# Mutating a minibinder against an Imm59 family immunity protein

The target is an Imm59 family immunity protein from Lactococcus sp.

Target sequence: MKIKELREYVEDNNPYNELFSILSSSSLTSDQLRLDYKNNQYSVYMTSEKATAEGVQYFDEEPQAVDNFRVRWEAGLRAVKRRQV

Starting binder sequence: GVDKKEVEKKAEEIEKLLKEIDKLADEISKDPKKAKKLDQKKLFKLNQPKPIVGEATTEEDVKLLDKWIEELKAFKKELEEILAQ

Predicted complex (target, then binder):
């Protein structure tokens, strides 16, 4: 899956505003799953309640970064969807 | 370096807390009135795999593990209070 396809997939399944950012120039917001590309590296991380990056994982290649983001996204979404009223 | 046995102990604590939270959220979801009180954003955030669990190598990584444990304990208490209503 390419990043463009990942973005479309995530946008189509987004239950809440601003849960994610994929290759966006937007500033960090709190409690957001992000995929960034900088200095020839992809990074995937969850922002803190203070909008800081925590537990950043780095990847040299797009497929690995996309897969890491997708696994995190799907786990979080599954937890929410399983308990929607 | 970081004590690997301490890291493994913290990872086991996180896994235990996630299982307890999962069970509490499922019980809350059986009652639509209580299910409305579930914090969906916290469910999304706290149910994602954390990349440094089991792979923590720095003192900062250990501090992040401790922070996640405290967040999980606080969320567990929140869910217990919802069930008690």
């Amino acid at each position: 899956m390419k990043i463009k396809e990942l973005r479309e997939y995530v946008e189509d399944n987004n239950p809440y505003n601003e849960l994610f950012s994929i290759l966006s120039s937007s500033s960090l917001t709190s409690d957001q799953l992000r995929l960034d590309y900088k200095n020839n590296q992809y990074s995937v991380y969850m922002t803190s309640e203070k909008a800081t990056a925590e537990g950043v994982q780095y990847f040299d290649e797009e497929p690995q970064a996309v897969d890491n983001f997708r696994v995190r996204w799907e786990a979080g979404l599954r937890a929410v969807k399983r308990r929607q009223v | 370096g970081v004590d690997k046995k301490e890291v493994e102990k913290k990872a086991e604590e996180i896994e235990k807390l996630l299982k307890e939270i999962d069970k509490l959220a499922d019980e809350i979801s059986k009652d639509p009135k209580k299910a409305k009180k579930l914090d969906q954003k916290k469910l999304f955030k706290l149910n994602q795999p954390k990349p440094i669990v089991g792979e923590a190598t720095t003192e900062e990584d250990v501090k992040l593990l401790d922070k996640w444990i405290e967040e999980l304990k606080a969320f567990k208490k929140e869910l217990e209070e919802i069930l008690a209503q």

All structures and changes in binding described here were predicted by computation, and none was confirmed by measurement.

1. E71D shortened an acidic side chain in the binder's fourth helix, where Glu71 lay near the like charge of target Glu49. Once it was introduced, the predicted interaction persisted essentially unaltered. Asp71 kept no steady contact with the target, so the repulsion it might have relieved was probably minor. The starting design was retained.

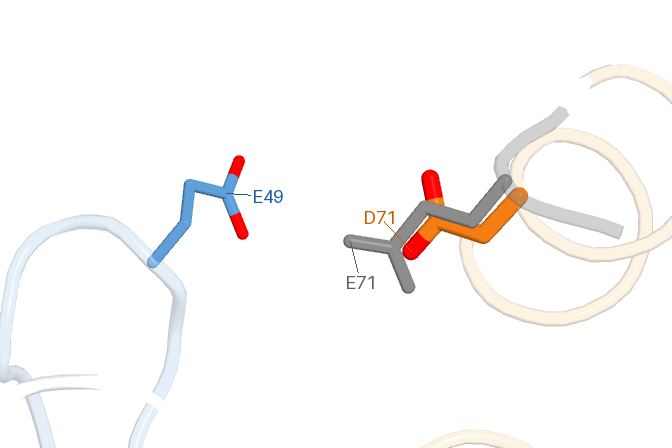
E71D beside target Glu49, with the old side chain in gray, the new one in orange and target residues in blue. The close-ups each come from a single predicted structure, whose polar contacts are dashed; the text counts only contacts that most of the models share.

2. Q40L replaced a glutamine in the binder's third helix that rested against target Tyr16 and Val80. The predicted result was an improvement. Leu40 touched Val80, a nonpolar surface that probably suited it better than an amide. Binder Leu43 and Pro49 also reached target Ala79 and Ala75, respectively, and binder Asn47 formed a backbone hydrogen bond with target Gly76, while binder Ser29 left target Arg83. This became the best design so far.

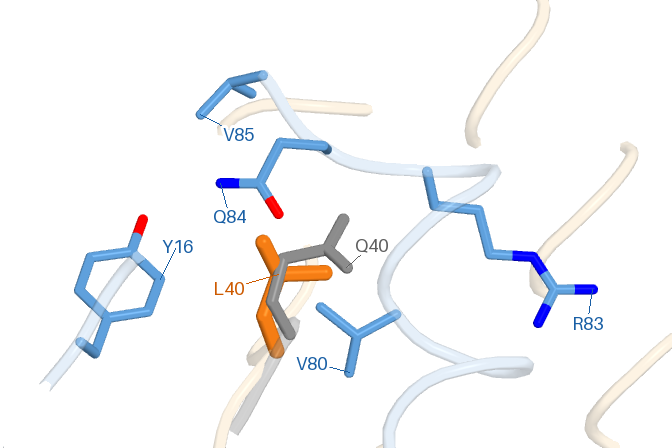
Q40L with target Tyr16, Val80 and Arg83.

3. L43K put a positive charge in the third helix, where binder Leu43 leaned on target Ala79. It appeared to impair predicted binding severely. Lys43 still touched Ala79 and hydrogen-bonded to its backbone, but binder Asp22 lost its salt bridges to target Arg82 and Arg83 and its hydrogen bond to Arg83. A lysine so near those arginines may have disturbed the charge pairing. Leu43 stayed.

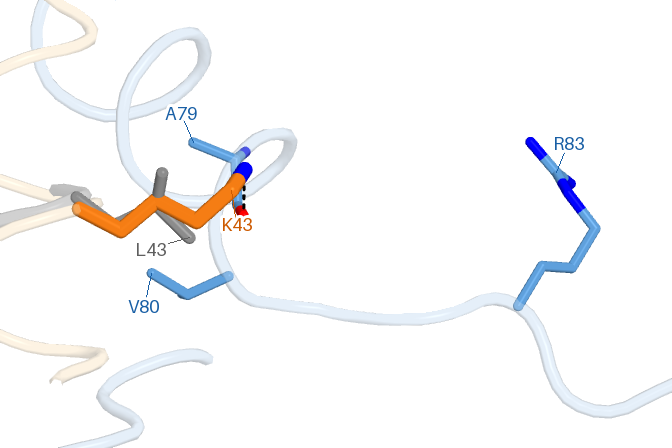
L43K with target Ala79, Val80 and Arg83.

4. L40Y placed an aromatic ring where binder Leu40 met target Val80. The variant was predicted to be about as tight as the best design so far. Tyr40 spread across target Tyr16, Glu18, Leu19, Val80 and Val85 and hydrogen-bonded to Glu18. However, binder Leu43 left target Ala79, binder Phe44 left Val80, and the backbone bond between binder Asn47 and target Gly76 disappeared. Gains and losses plausibly cancelled, and Leu40 was kept.

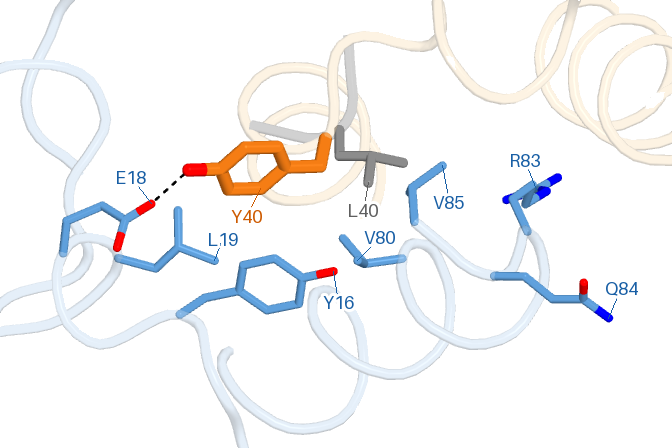
L40Y with target Tyr16, Glu18, Leu19, Val80 and Val85.

5. L64S put a small polar residue in the fourth helix, where binder Leu64 only grazed target Glu54 and Gly55. With this mutation, the predicted interaction weakened. Ser64 made no lasting target contact, and the backbone bond from binder Asn47 was lost again. These changes explain little, although serine's lower preference for helices may have mattered. The mutation was dropped.

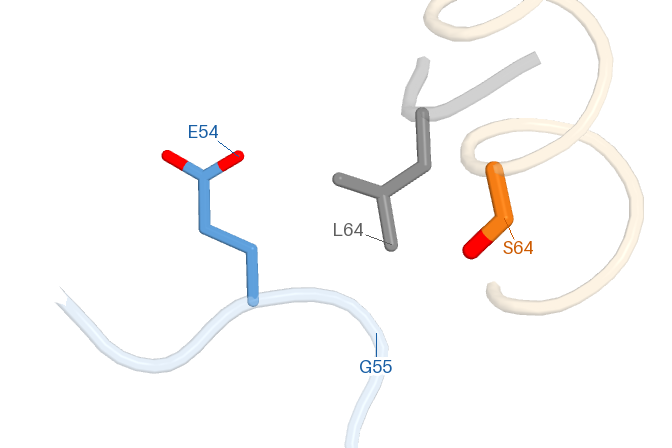
L64S near target Glu54 and Gly55.

6. A25L enlarged a residue in the binder's first helix that sat against target Arg83. In the prediction, this was a neutral change. Leu25 still lay against Arg83, and binder Leu43 now reached that arginine in place of binder Leu38. Binder Asp26 lost its salt bridge to target Arg82. The added bulk seemed to trade contacts without a net gain, so Ala25 remained.

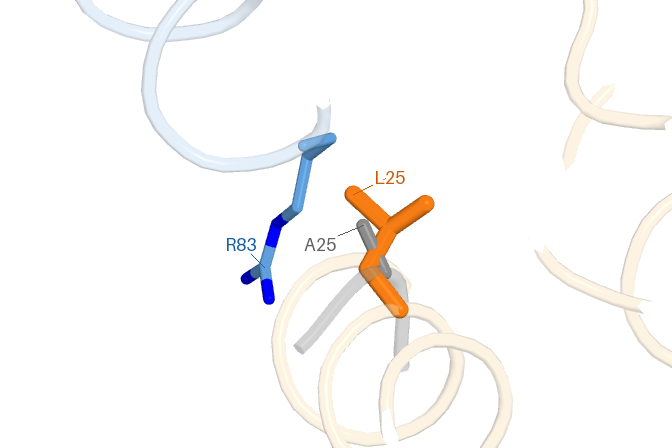
A25L beside target Arg83.

7. A25Q offered target Arg83 an amide in place of the methyl group of binder Ala25. It appeared to impair binding in the model. Gln25 touched Arg83 and hydrogen-bonded to it, while binder Asn47 lost its backbone bond. Since leucine had been tolerated, polarity was a likelier problem than size: a new hydrogen bond may not repay the cost of displacing water. Ala25 was kept.

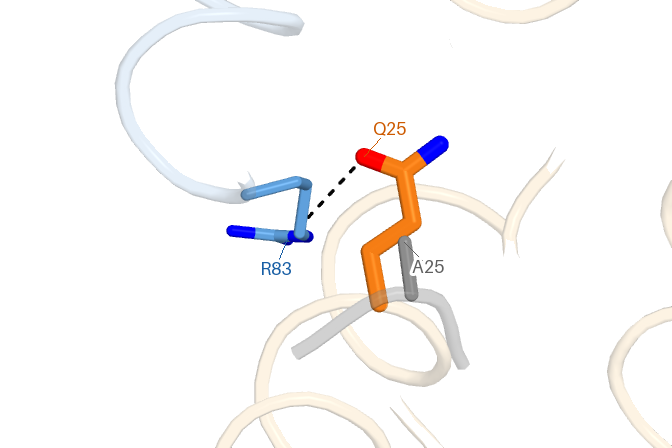
A25Q beside target Arg83.

8. L40W substituted the largest aromatic side chain for binder Leu40, which touched target Val80. The prediction flagged it as probably looser than the best design so far. Trp40 lay against target Tyr16 and Leu19 but gave up Val80. Leucine and tyrosine had both kept that contact, suggesting that the larger ring system fitted this spot poorly. It was not carried forward.

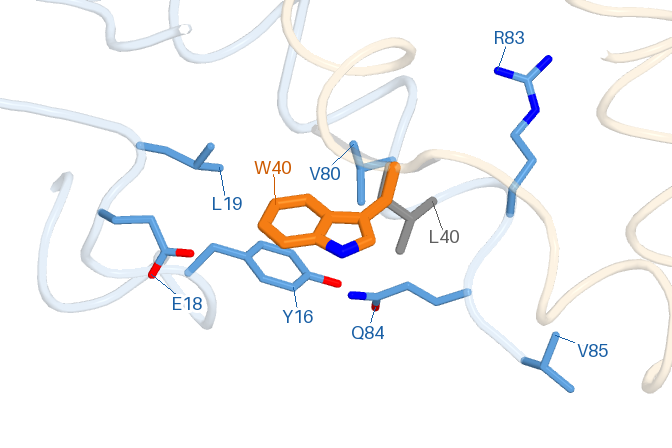
L40W with target Tyr16, Leu19 and Val80.

9. Q48F changed a third-helix glutamine that touched target Met46. Once it was introduced, the predicted interaction strengthened. Phe48 reached Leu33 and Met46 on the target's strands and Trp73 and Gly76 on its helix. Glycine has no side chain, so the ring probably filled a hydrophobic hollow that glutamine had left largely open. Binder Lys41 also gained a salt bridge to target Glu18, while binder Phe44 and Lys45 withdrew from Met46. This variant, carrying Q40L+Q48F, became the best design so far.

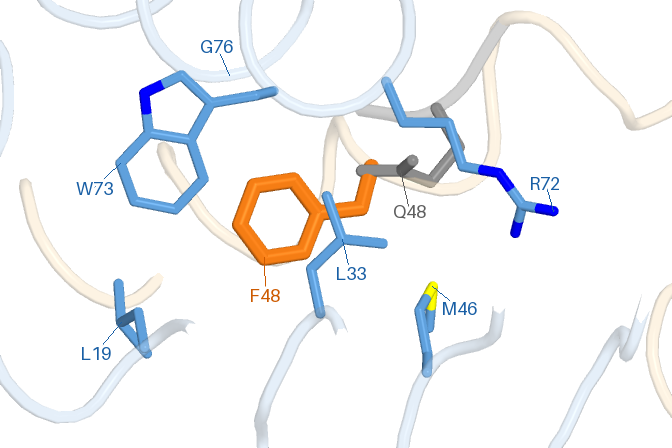
Q48F with target Leu33, Met46, Trp73 and Gly76.

10. I52S altered the loop after the binder's third helix, where Ile52 rested on target Gln57 and Arg72. The predicted outcome was a major setback. Ser52 merely brushed target Gln57, Asn68 and Arg72. Binder Pro51 lost target Val71 and Arg72, and binder Pro49 moved from target Met46 to Arg72. Isoleucine had probably seated the loop by covering the nonpolar stem of the arginine, and it was retained.

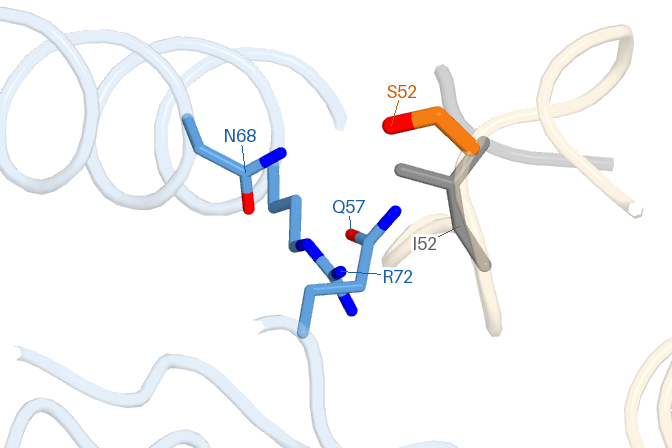
I52S with target Gln57, Asn68 and Arg72.

11. K67R exchanged one positive residue for another in the fourth helix, where binder Lys67 formed salt bridges with target Glu49 and Glu54. It appeared to have no real effect on predicted binding. Arg67 paired only with Glu54, which suggested that the exact pairing mattered little as long as a positive charge faced this acidic patch. Lys67 stayed.

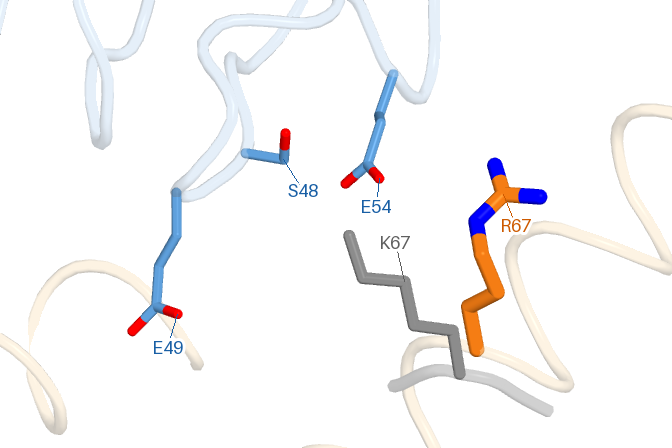
K67R with target Glu49 and Glu54.

12. F44H changed a third-helix residue nestled among target Pro15, Tyr16, Leu19, Trp73, Gly76, Leu77 and Val80. The variant was predicted to be far looser than the best design so far. No reliable bound arrangement emerged, so its contacts could not be read. Histidine's polar ring was probably ill suited to burial in such a hydrophobic pocket. The mutation was discarded.

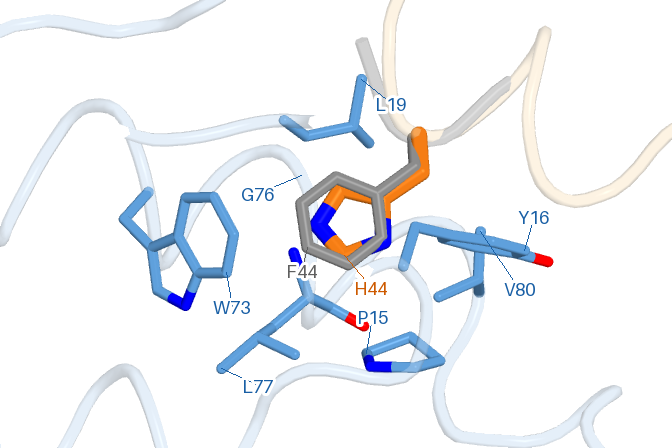
F44H, laid onto the earlier design's pose, with target Tyr16, Leu19, Trp73, Leu77 and Val80.

13. F44M put a flexible, nonpolar chain where binder Phe44 occupied that pocket around target Leu19, Trp73 and Leu77. With it in place, the modelled interaction strengthened. Met44 touched the same target residues as phenylalanine had. Binder Leu40 gained target Tyr16, while binder Lys41 lost its salt bridge to target Glu18. The contacts alone do not explain the gain, but methionine may have followed the pocket's shape more closely while keeping it hydrophobic. The best design so far now carried Q40L+F44M+Q48F.

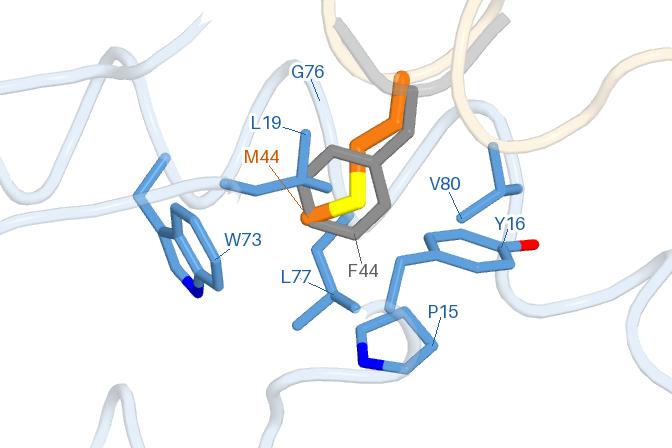
F44M with target Tyr16, Leu19, Trp73, Leu77 and Val80.

14. F48V shrank the binder side chain that lay among target Leu33, Met46, Trp73 and Gly76. The prediction showed a large setback. The binder shifted on the target, and Val48 touched only target Arg72. Binder Leu40, Pro49 and Pro51 lost target Tyr16, Met46 and Val71, respectively. Being nonpolar was apparently not enough, as valine was probably too short to fill the hollow. Phe48 was kept.

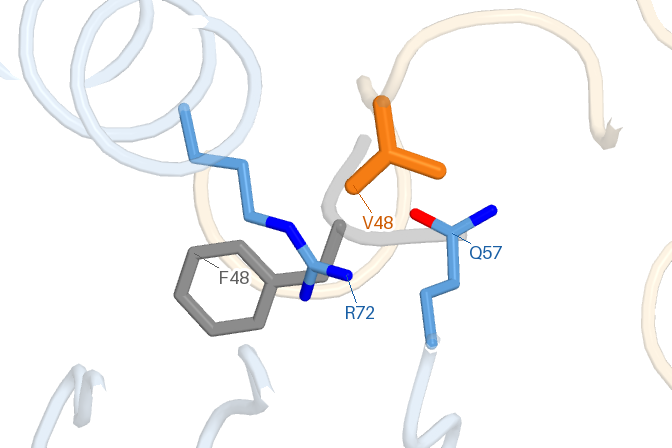
F48V, with the old binder laid onto the new pose, beside target Gln57 and Arg72.

15. F48Q restored the original glutamine where binder Phe48 spanned the space between target Leu33 and Trp73. It appeared to impair predicted binding greatly. Gln48 touched target Met46, Arg72 and Gly76 but missed both Leu33 and Trp73. New hydrogen bonds from the backbone of binder Pro49 and Lys50 to Arg72 did not compensate. Together with the valine result, this suggested that the site needed both bulk and hydrophobicity. Phe48 again remained.

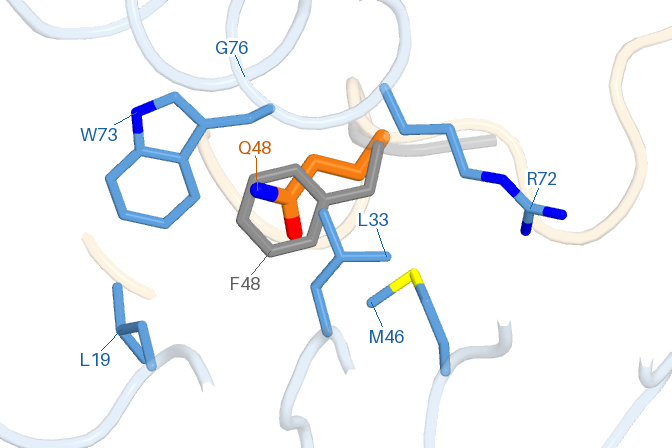
F48Q with target Leu33, Met46, Arg72, Trp73 and Gly76.

16. L40V shortened binder Leu40, which by now touched target Tyr16, Val80 and Arg83. It was flagged as probably much looser than the best design so far. The model found no dependable placement for the binder, leaving the cause uncertain. Valine has less reach than leucine and branches next to the backbone, which helices tend to disfavor, so either feature could have contributed. Leu40 was retained.

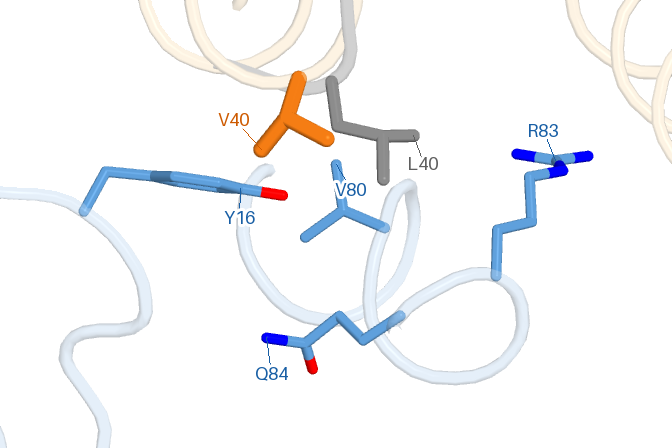
L40V, laid onto the earlier design's pose, with target Tyr16, Val80 and Arg83.

17. P51D introduced an acid into the binder's loop, where Pro51 sat against target Val71, Arg72 and Ala75. Once it was introduced, the predicted interaction weakened sharply. Asp51 touched target Gln57 and Arg72 and hydrogen-bonded to target Asn68, but left Val71 and Ala75. Binder Pro49 lost target Met46, and binder Ile52 lost Arg72. Proline had probably supplied both a nonpolar face and the stiffness to position its neighbors, and it stayed.

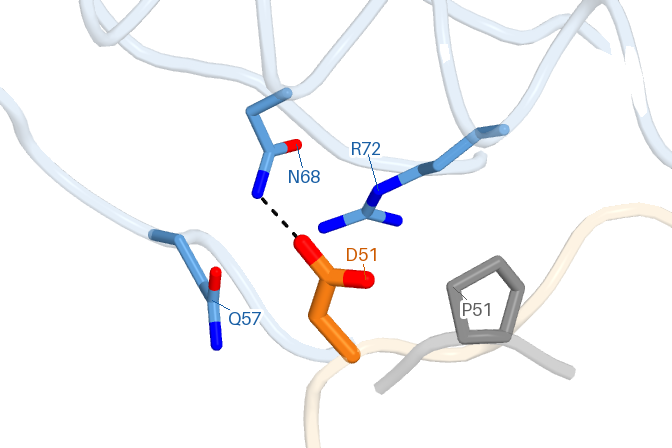
P51D, with the old binder laid onto the new pose, beside target Gln57, Asn68 and Arg72.

18. L43M replaced the branched side chain of binder Leu43, which covered target Ala79 and Val80. The predicted result was a setback. Met43 kept Val80 but lost Ala79, and a regained salt bridge between binder Lys41 and target Glu18 did not make up the difference. Like lysine earlier, this unbranched chain may have fitted the helix surface less snugly than leucine. It was not adopted.

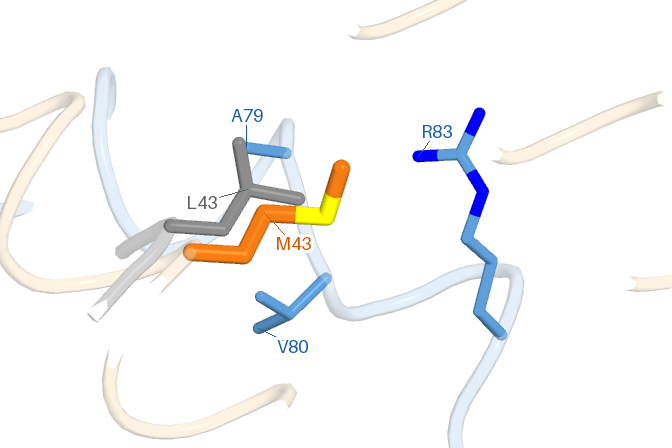
L43M with target Ala79, Val80 and Arg83.

The best design overall carried Q40L+F44M+Q48F. It was predicted to bind far better than the starting design, and its interface was modelled with confidence.

Final binder sequence: GVDKKEVEKKAEEIEKLLKEIDKLADEISKDPKKAKKLDLKKLMKLNFPKPIVGEATTEEDVKLLDKWIEELKAFKKELEEILAQ

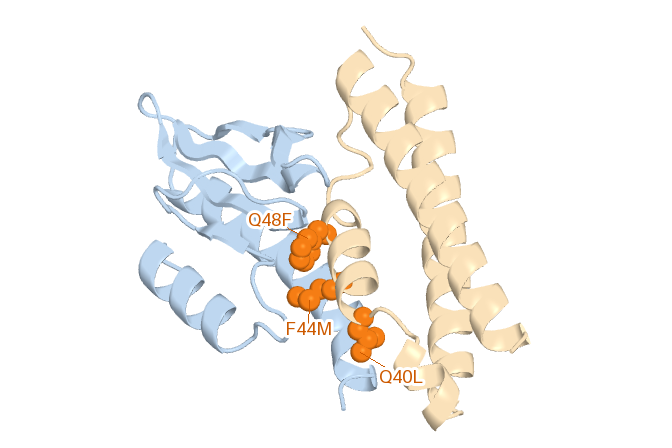
The final complex, with the target in pale blue, the binder in pale orange and the side chains that differ from the start as orange spheres.

For this target, the predictions favored a hydrophobic stripe along the binder's third helix. Position 44 did best with methionine in the pocket around target Leu19, Trp73 and Leu77, and position 48 with phenylalanine between target Leu33, Met46 and Trp73. Leucine suited position 40, against target Tyr16 and Val80, where tyrosine was also tolerated. It likewise suited position 43, over target Ala79 and Val80. In the following loop, the models favored keeping Pro51 and Ile52 against the surface around target Arg72.

Complementary charges lined the edges: binder Asp22 and Asp26 faced target Arg82 and Arg83, binder Lys45 faced target Asp31, and binder Lys67 faced target Glu49 and Glu54. Of these, only position 67 was varied, and arginine served about equally well.

The predictions argued against polar or charged replacements at binder positions 25, 43, 44, 48, 51, 52 and 64, even those that added a hydrogen bond. Among nonpolar side chains, they disfavored valine at 40 or 48, tryptophan at 40 and methionine at 43, so they favored matching each site's shape as well as its hydrophobic character.